# Mutating a nanobody against a Lactococcus flavodoxin domain

The target is a flavodoxin domain-containing protein from Lactococcus lactis, possibly just one domain of it.

Target sequence: MRTLIAYAGKTGNTAKCARKLAIHLNQVTLVDLNAEVVNPKDFDAVIVASPVYSHKFERSVGSFLKKYQEILQTKPFAAFVTMVEYDSFTKVIKKEIAEPLRKKAVAIANFGGEVNNSTPFN

Starting nanobody, numbered sequentially along the chain rather than by an antibody scheme: EVQLVESGGGLVQAGGSLRLSCAASGSLSNAAAVGWYRQAPGKQRVVVASIIGRGLINYSNSVKGRFTISRDNAKNTVYLQMNSLKPEDTAVYYCWLLGFNGPVYWGQGTQVTVSS

Predicted starting complex, target first:
């Protein structure tokens, strides 16, 4: 199974979490959406990872999700965010990921920012 | 803190089967990923099988079709069913868990030995 991890941010927490996840998987392609273009059609499963600032995904991740919404609905999908405003998590996810994709996702979670409070999985 | 304890290893003849279990002290439903590594004598640890979230399953090419990873959230247990075992499968098998806050937890490992 060929898995895409599409993320944004070269040196931030999101990139570190994406790399950590990748080393635990086989046949993974890591793509920084700020640096490269990728078509999810070429993969069997897709994971996106984004920081959240001002209640939005990083622009390249948001654009990727909008552009490939139909293809992504045909594949196993997961989304991970790094955000510090934990109380806003559900609102941001509902805003940034369309309902059909959100409902089929195998995971949607906050890897945690720098700070403290509960993740949805506490 | 999550503690992981592997069991089910042992000595088996080639062509045989074993089922490994990994009991977690915390809830598996809160893990970003769970899986198995193995380390053969003199080799580096390699990924065997992984589950992301509820069910994105990933296998190494060397075990695909012979091994099956599964999880039972009610028992907080991850399994590795190993069929058609070969001498090359001889290794210490480690369970691991990636938490959503980023920590990785490891078990102590269980020895699997496949005799020809």

All structures and outcomes here are predictions from a structural model, and none has been verified by measurement.

## 1. S29→I

The starting nanobody is the first template. Its S29, in CDR1, has no lasting contact with the target. Is S29→I predicted to be a gain-of-affinity substitution?

No, predicted affinity is essentially unchanged, and the template stays. Isoleucine also finds no steady partner, so its extra hydrophobic surface probably has nothing to bury itself against.

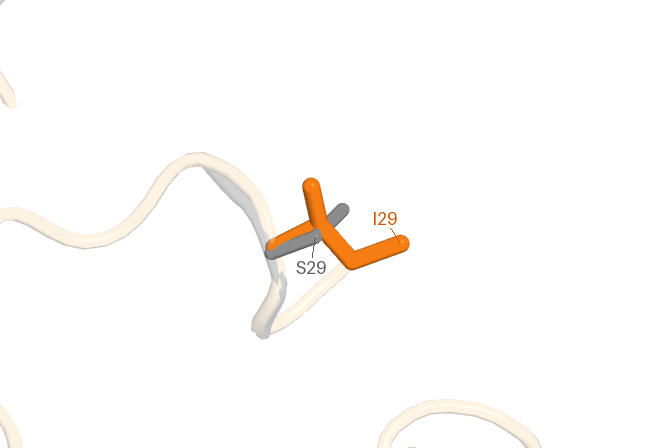
S29→I, with the old binder laid onto the new pose and no target residue near enough to draw; close-ups show old side chains in gray, new ones in orange and target residues in blue. Only one of the repeated predictions is pictured each time, with dashes for its possible hydrogen bonds; some don't hold up in repeat predictions, and the text doesn't count them.

## 2. N101→Q

Binder N101, in CDR3, only grazes the target's loop residues F111 and G112. How would you describe the impact of N101→Q on modelled binding?

Negligible, most likely, so the mutation is not kept. The longer amide rests against target G112 and G113, but glycines offer little surface to pack on, which may be why the extra reach earns nothing.

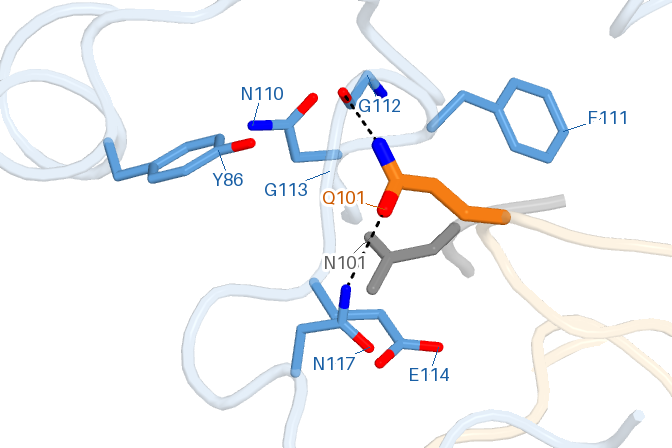
N101→Q beside target F111, G112 and G113.

## 3. N30→D and F100→R

Binder N30 in CDR1 has no steady partner, while F100 in CDR3 lies against target strand residues F80 and A109. Do N30→D and F100→R strengthen the predicted hold on the target?

No, predicted binding gets weaker, and both are dropped. The model cannot place this mutant reliably, so its contacts are unknown. Bringing a charged arginine to a nonpolar patch is a plausible cost, though the aspartate may share the blame.

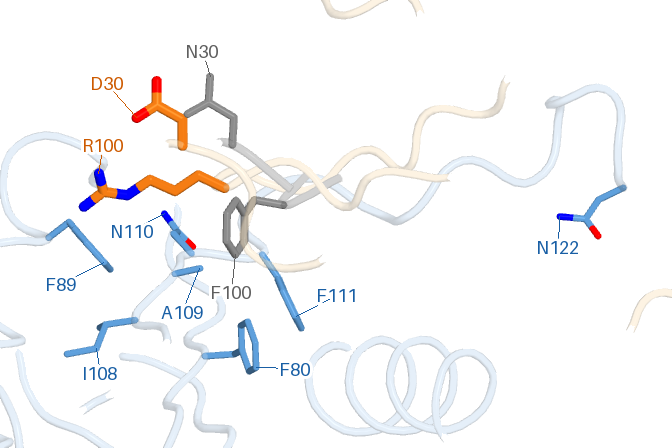
F100→R and N30→D, with target F80, A109, F111 and N122.

## 4. S50→L and N101→D

Binder S50 in CDR2 hydrogen-bonds to the backbone of target H24, and N101 brushes target F111 and G112. Are S50→L and N101→D expected to be gain-of-affinity substitutions?

No, together they reduce predicted affinity, and the template stands. No trustworthy pose emerges. Leucine lacks serine's hydroxyl and needs more room, which could hurt beside target H24, but the new charge at 101 cannot be ruled out.

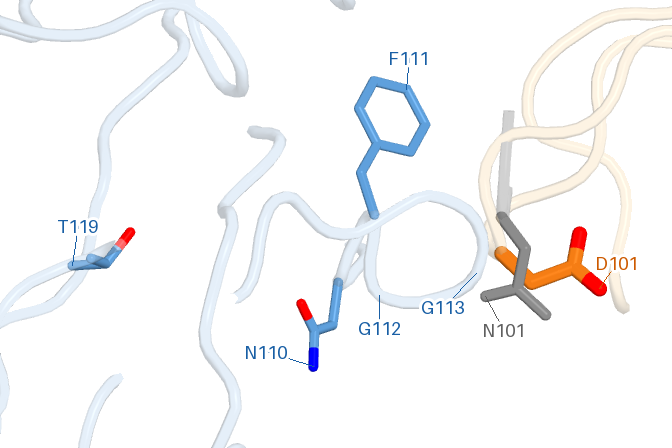
N101→D near target N110, F111, G112 and G113.

## 5. N30→S and R54→N

Binder N30 is free of steady contacts. R54 in CDR2 leans on target V106, shares a backbone-to-backbone hydrogen bond with it, and also bonds to the backbone of target A105. What impact do N30→S and R54→N have on modelled binding?

Very little, most likely, and neither is adopted. S30 remains unengaged, and N54 keeps only the backbone bond to target V106. That bond needs no particular side chain, which suggests arginine's other contacts contribute little.

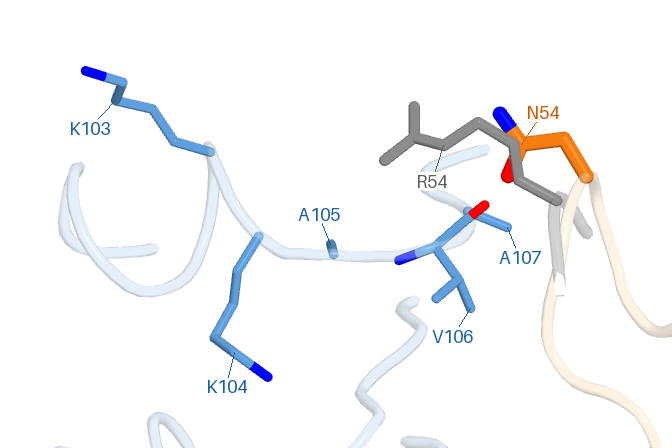
R54→N beside target A105, V106 and A107.

## 6. F100→L and V104→E

In CDR3, binder F100 sits on target F80 and A109, and V104 only skims target H24. Do F100→L and V104→E tighten the binder's predicted grip?

Yes, they strengthen predicted binding, and this mutant becomes the template. E104 hydrogen-bonds to target H24, while L100 makes only light contact with target A109, N110, F111 and E114. Giving the histidine a polar partner is an appealing explanation, but neither mutation is tested alone.

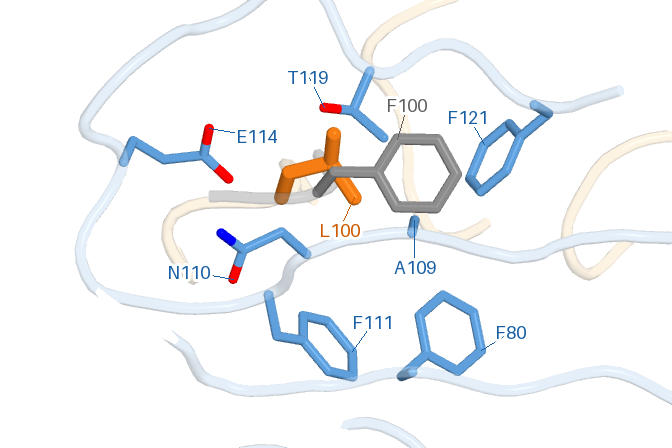
F100→L among target F80, A109, N110 and F111.

## 7. S50→I and N58→H

Binder S50 bonds to the backbone of target H24. N58, also in CDR2, nestles against target L25 and N26 and hydrogen-bonds to the N26 backbone. Are S50→I and N58→H predicted to be gain-of-affinity substitutions?

No, predicted affinity falls sharply, and both are discarded. The pose is too uncertain to read. As in mutant 4, a hydrophobic side chain displaces the hydroxyl at 50, and here a neighboring polar contact is altered too. This stretch may need small hydrogen-bonding residues.

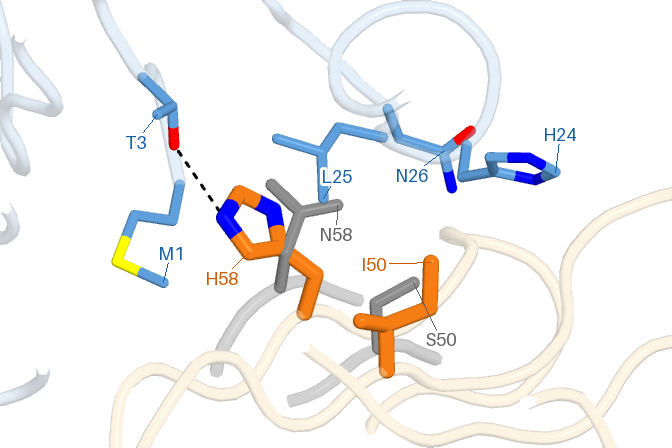
N58→H and S50→I beside target H24, L25 and N26.

## 8. R54→W and N58→V

In this template, binder R54 pairs its backbone with target V106 and touches target N122. N58 contacts target L25 and N26. How would you describe the effect of R54→W and N58→V on modelled binding?

Strongly negative, most likely, so the template is retained. Again the model settles on no dependable pose. Valine cannot reproduce asparagine's side-chain hydrogen bonding. Position 54 tolerated asparagine earlier, but a bulky tryptophan could be a second problem.

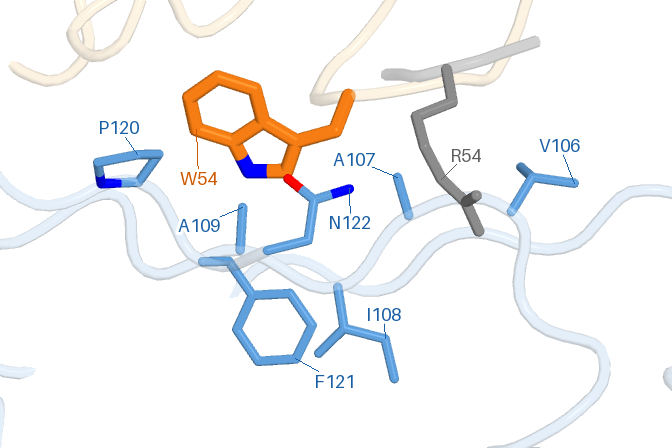
R54→W near target V106, A107 and N122.

## 9. A33→P and G102→F

Binder A33 in CDR1 just reaches target L21. G102 in CDR3 hydrogen-bonds through its backbone to target K20, on the same helix. Do A33→P and G102→F strengthen the predicted hold on the target?

Yes, predicted binding is stronger, and both pass into the new template. P33 packs against target L21, and F102 keeps the backbone bond while covering target C17, K20 and F111. Both seem to fill vacant space with nonpolar surface, though their shares cannot be separated. The gain comes even though binder S50 loses its bond to target H24.

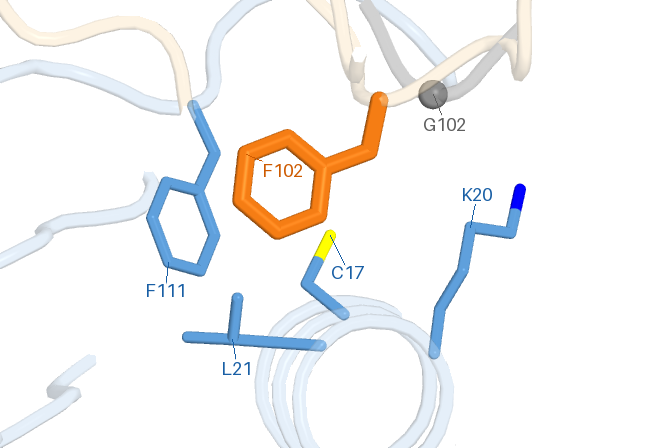
G102→F with target C17, K20, L21 and F111.

## 10. L98→T and E104→D

Binder L98 in CDR3 rests on target K20 and L21. E104 lies along target K20 and hydrogen-bonds to target H24. Are L98→T and E104→D expected to be gain-of-affinity substitutions?

No, predicted affinity is about the same, and the template is unchanged. T98 makes only glancing contacts, but binder L100 now packs against target C17, L21 and F111. D104 keeps the bond to target H24 and forms a salt bridge with target K20. Losses and gains may cancel, and a shorter acid appears workable at 104.

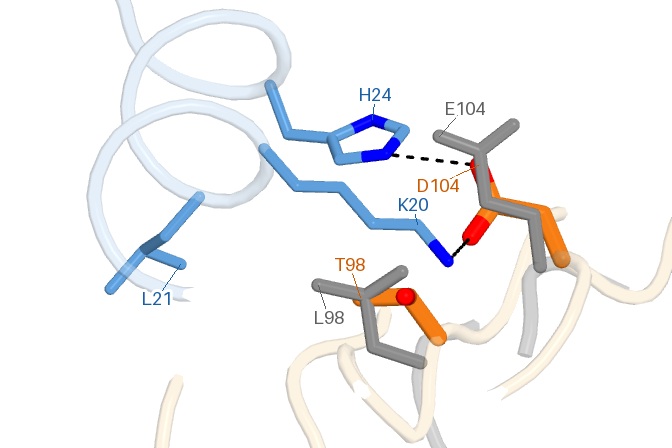
L98→T and E104→D facing target K20, L21 and H24.

## 11. N101→S and F102→E

Binder N101 now hydrogen-bonds to the backbone of target F111, G113 and E114, and F102 covers target C17, K20 and F111. What is the impact of N101→S and F102→E on modelled binding?

Negative, most likely, and neither is carried forward. S101 still bonds to the backbone of target F111 and G113. E102 keeps the backbone bond to target K20, but gives up the ring's packing and lands near target E114. Lost hydrophobic contact and repulsion between the acids are likely costs, although serine may contribute.

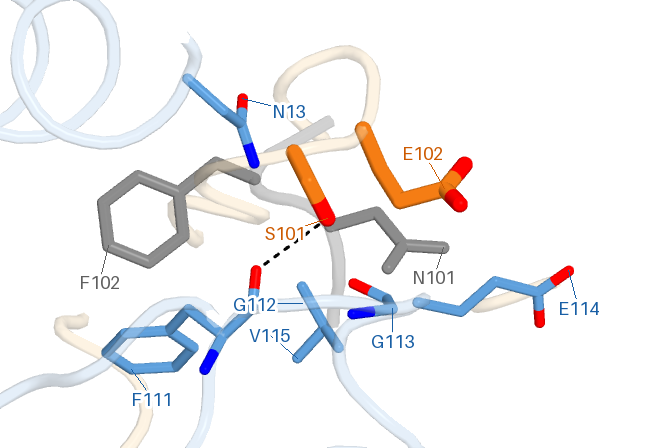
F102→E and N101→S near target F111, G113 and E114, with the old binder laid onto the new pose.

## 12. G55→V and N58→H

Binder G55 in CDR2 is in faint contact with target V106. N58 packs against target L25 and N26, hydrogen-bonding to both the backbone and side chain of N26. Do G55→V and N58→H firm up the binder's predicted hold?

No, predicted binding weakens, and the template remains. V55 packs against target V106, but binder R54 loses its bonds to target A105 and V106, perhaps because the turn needs glycine's flexibility. H58 bonds to target T3 instead of N26. Every mutant that replaces N58 fares worse, although each carries a second mutation.

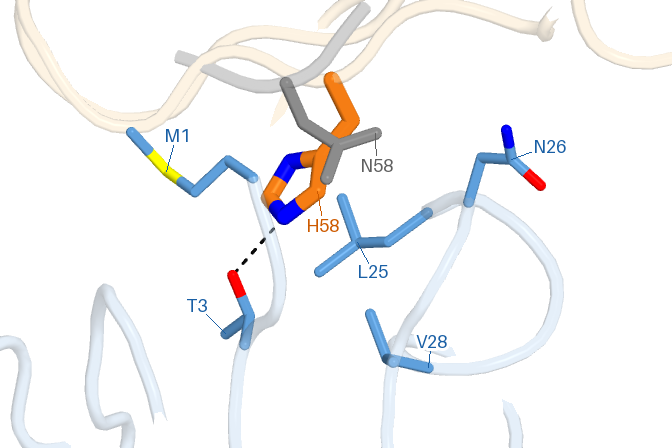
N58→H with target T3, L25 and N26.

## 13. W96→S and N101→K

Binder W96, at the base of CDR3, packs against target H24. N101 bonds to the target backbone at F111, G113 and E114. Are W96→S and N101→K predicted to be gain-of-affinity substitutions?

No, they greatly reduce predicted affinity and are dropped. S96 hardly reaches target H24, which also loses its contacts with binder V47 and E104. K101 merely brushes target F111, with the hydrogen bonds gone. The mutant appears to loosen its hold on the helix and the loop at once.

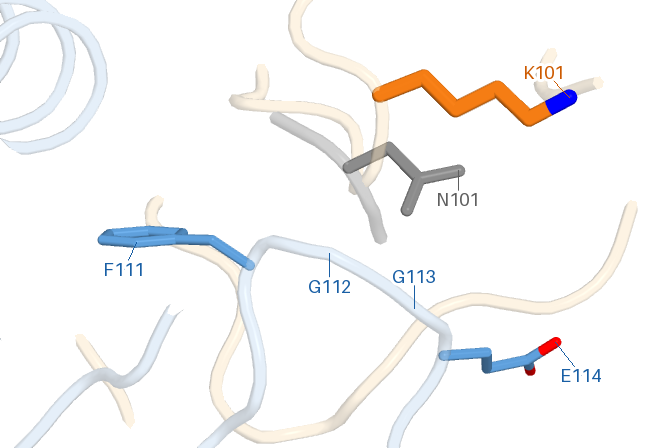
N101→K beside target F111, G112, G113 and E114.

## 14. W96→T and N101→V

The template again has W96 against target H24 and N101 bonded to the target's F111–E114 loop. How would you describe the impact of W96→T and N101→V on modelled binding?

Very negative, most likely, so neither is kept. No reliable pose is found. Threonine is probably too small to stand in for tryptophan, and valine has no polar side chain to offer the loop. Since both mutants at 96 also alter 101, the loss cannot be pinned on either position.

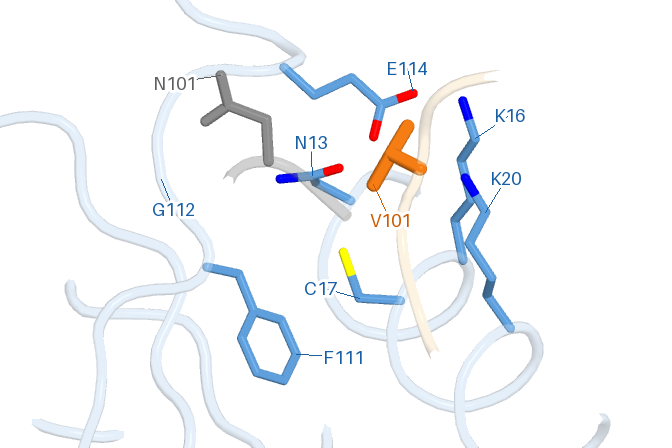
N101→V near target F111, G112 and E114, with the mutant laid onto the template's pose.

## 15. I52→M and L100→Y

Binder I52 in CDR2 presses on target F80, while L100 lightly touches target N110 and F111. Do I52→M and L100→Y strengthen the predicted hold on the target?

No, predicted binding is much weaker, and the template stays. M52 leaves target F80 for L21 and A107. Y100 packs against target F111, G112 and F121 and bonds to the backbone of target G113. These new contacts do not explain the drop, but binder V47 and L56 both lose packing, hinting that the nanobody sits less snugly.

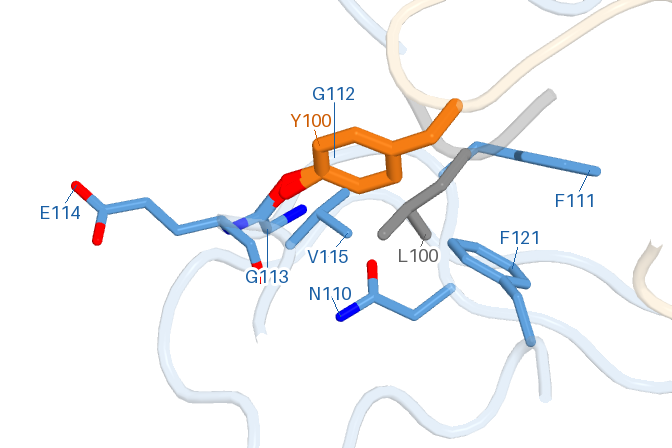
L100→Y with target F111, G112, G113 and F121.

## 16. P103→A

Binder P103, in CDR3, makes no persistent contact with the target. Is P103→A expected to be a gain-of-affinity substitution?

Yes, predicted affinity improves, and the mutant becomes the template. The contacts do not show why: alanine has no steady partner either, and binder F102 even loses its backbone bond to target K20. Removing proline's constraint may let the neighboring F102 and E104 settle more comfortably.

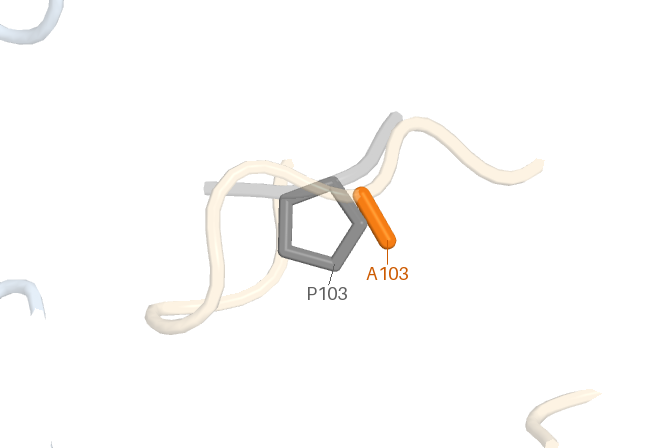
P103→A, with no target residue close enough to be drawn.

## 17. L98→E and E104→W

Binder L98 now lies against target K20 and F111. E104 forms a salt bridge with target K20 and a hydrogen bond with target H24. What effect do L98→E and E104→W have on modelled binding?

A large negative one, most likely, and both are discarded. E98 touches target K20 without forming a salt bridge and leaves target F111. W104 packs against target H24 but loses both polar interactions. Mutant 10 kept an uncharged residue at 98 and an acid at 104 without penalty, so the placement of the charge seems to matter.

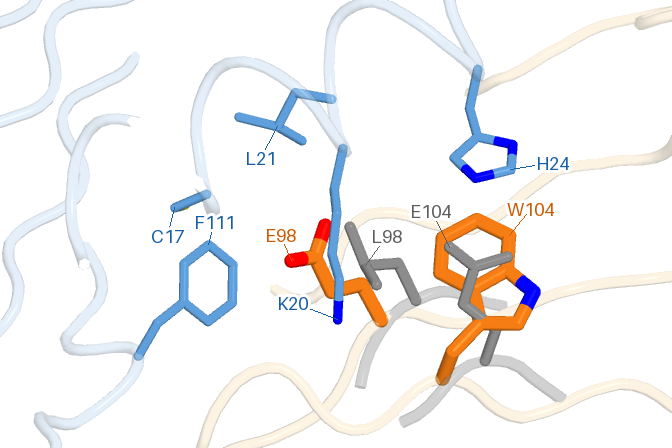
L98→E and E104→W with target K20, H24 and F111.

## 18. N30→S

Binder N30 in CDR1 just grazes target N122. Does N30→S strengthen the predicted hold on the target?

No, predicted binding stays roughly where it was, and so does the template. S30 has no steady partner. As mutant 5 also suggested, swapping small neutral residues at this peripheral position seems to matter little.

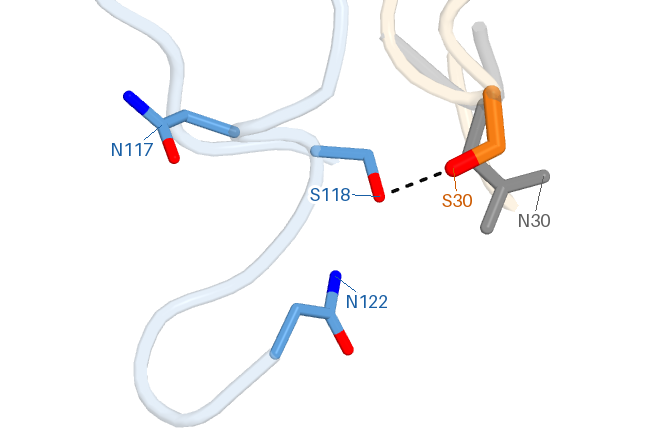
N30→S near target N117, S118 and N122.

## 19. G53→D and L100→D

Binder G53 in CDR2 skims target V106 and A107. L100 packs against target F111 and shares a backbone hydrogen bond with target G112. Are G53→D and L100→D predicted to be gain-of-affinity substitutions?

No, they lower predicted affinity, and neither is kept. D53 gains no firm contact, and binder R54 next door loses its backbone bond to target V106. D100 abandons target F111 and G112 for N116. As with arginine earlier, a charge may be ill suited to position 100, though a disturbed CDR2 turn could also be responsible.

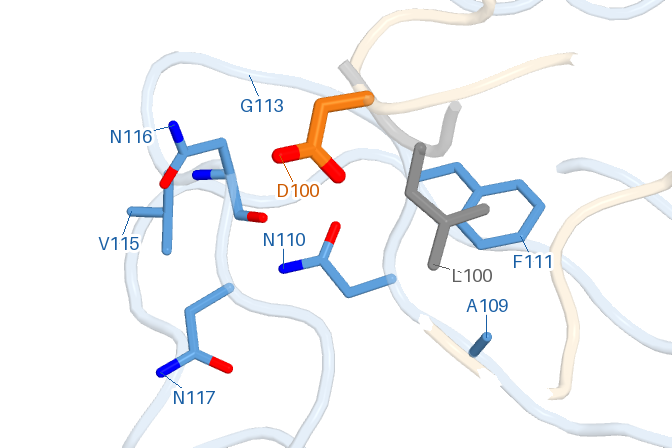
L100→D with target F111, G113 and N116.

## What does this target want from a binder?

The best design is mutant 16, which carries A33→P, F100→L, G102→F, P103→A and V104→E. It is predicted to bind far better than the starting nanobody, and its interface is modelled with confidence.

Final sequence: EVQLVESGGGLVQAGGSLRLSCAASGSLSNAAPVGWYRQAPGKQRVVVASIIGRGLINYSNSVKGRFTISRDNAKNTVYLQMNSLKPEDTAVYYCWLLGLNFAEYWGQGTQVTVSS

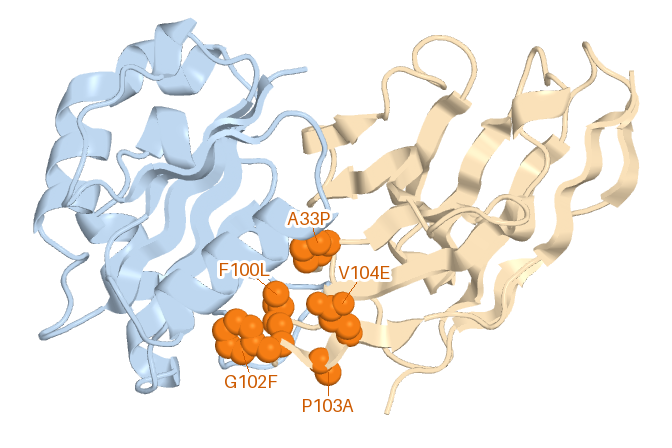
The final complex, with the target in pale blue, the binder in pale orange and the side chains that differ from the start as orange spheres.

Most mutations came in pairs, so the preferences at individual positions are inferences. Around target H24, the predictions favor a mix of aromatic packing and polar partners. Binder W96 and Y37 lie against the histidine, Y37 and E104 hydrogen-bond to it, and the small S50 bonds to its backbone. An acid suits 104, where it can also pair with target K20. Just past the helix, asparagine at binder 58 suits target N26.

Across target C17, K20, L21 and F111, the predictions favor nonpolar cover from binder P33, L98, L100 and F102, although threonine is tolerated at 98. Binder I52 and L56 extend that cover to target F80, A45 and I47, and the backbone of binder 54 pairs with target V106. Away from direct contact, alanine is preferred to proline at binder 103.

The predictions argue against charges at binder 98, 100 and 102, hydrophobic replacements for S50, N58 or E104, and side chains added at G53 or G55. They also disfavor shrinking W96 while changing N101, and pairing methionine at 52 with tyrosine at 100. The single mutations tried at binder 29 and 30 make little predicted difference.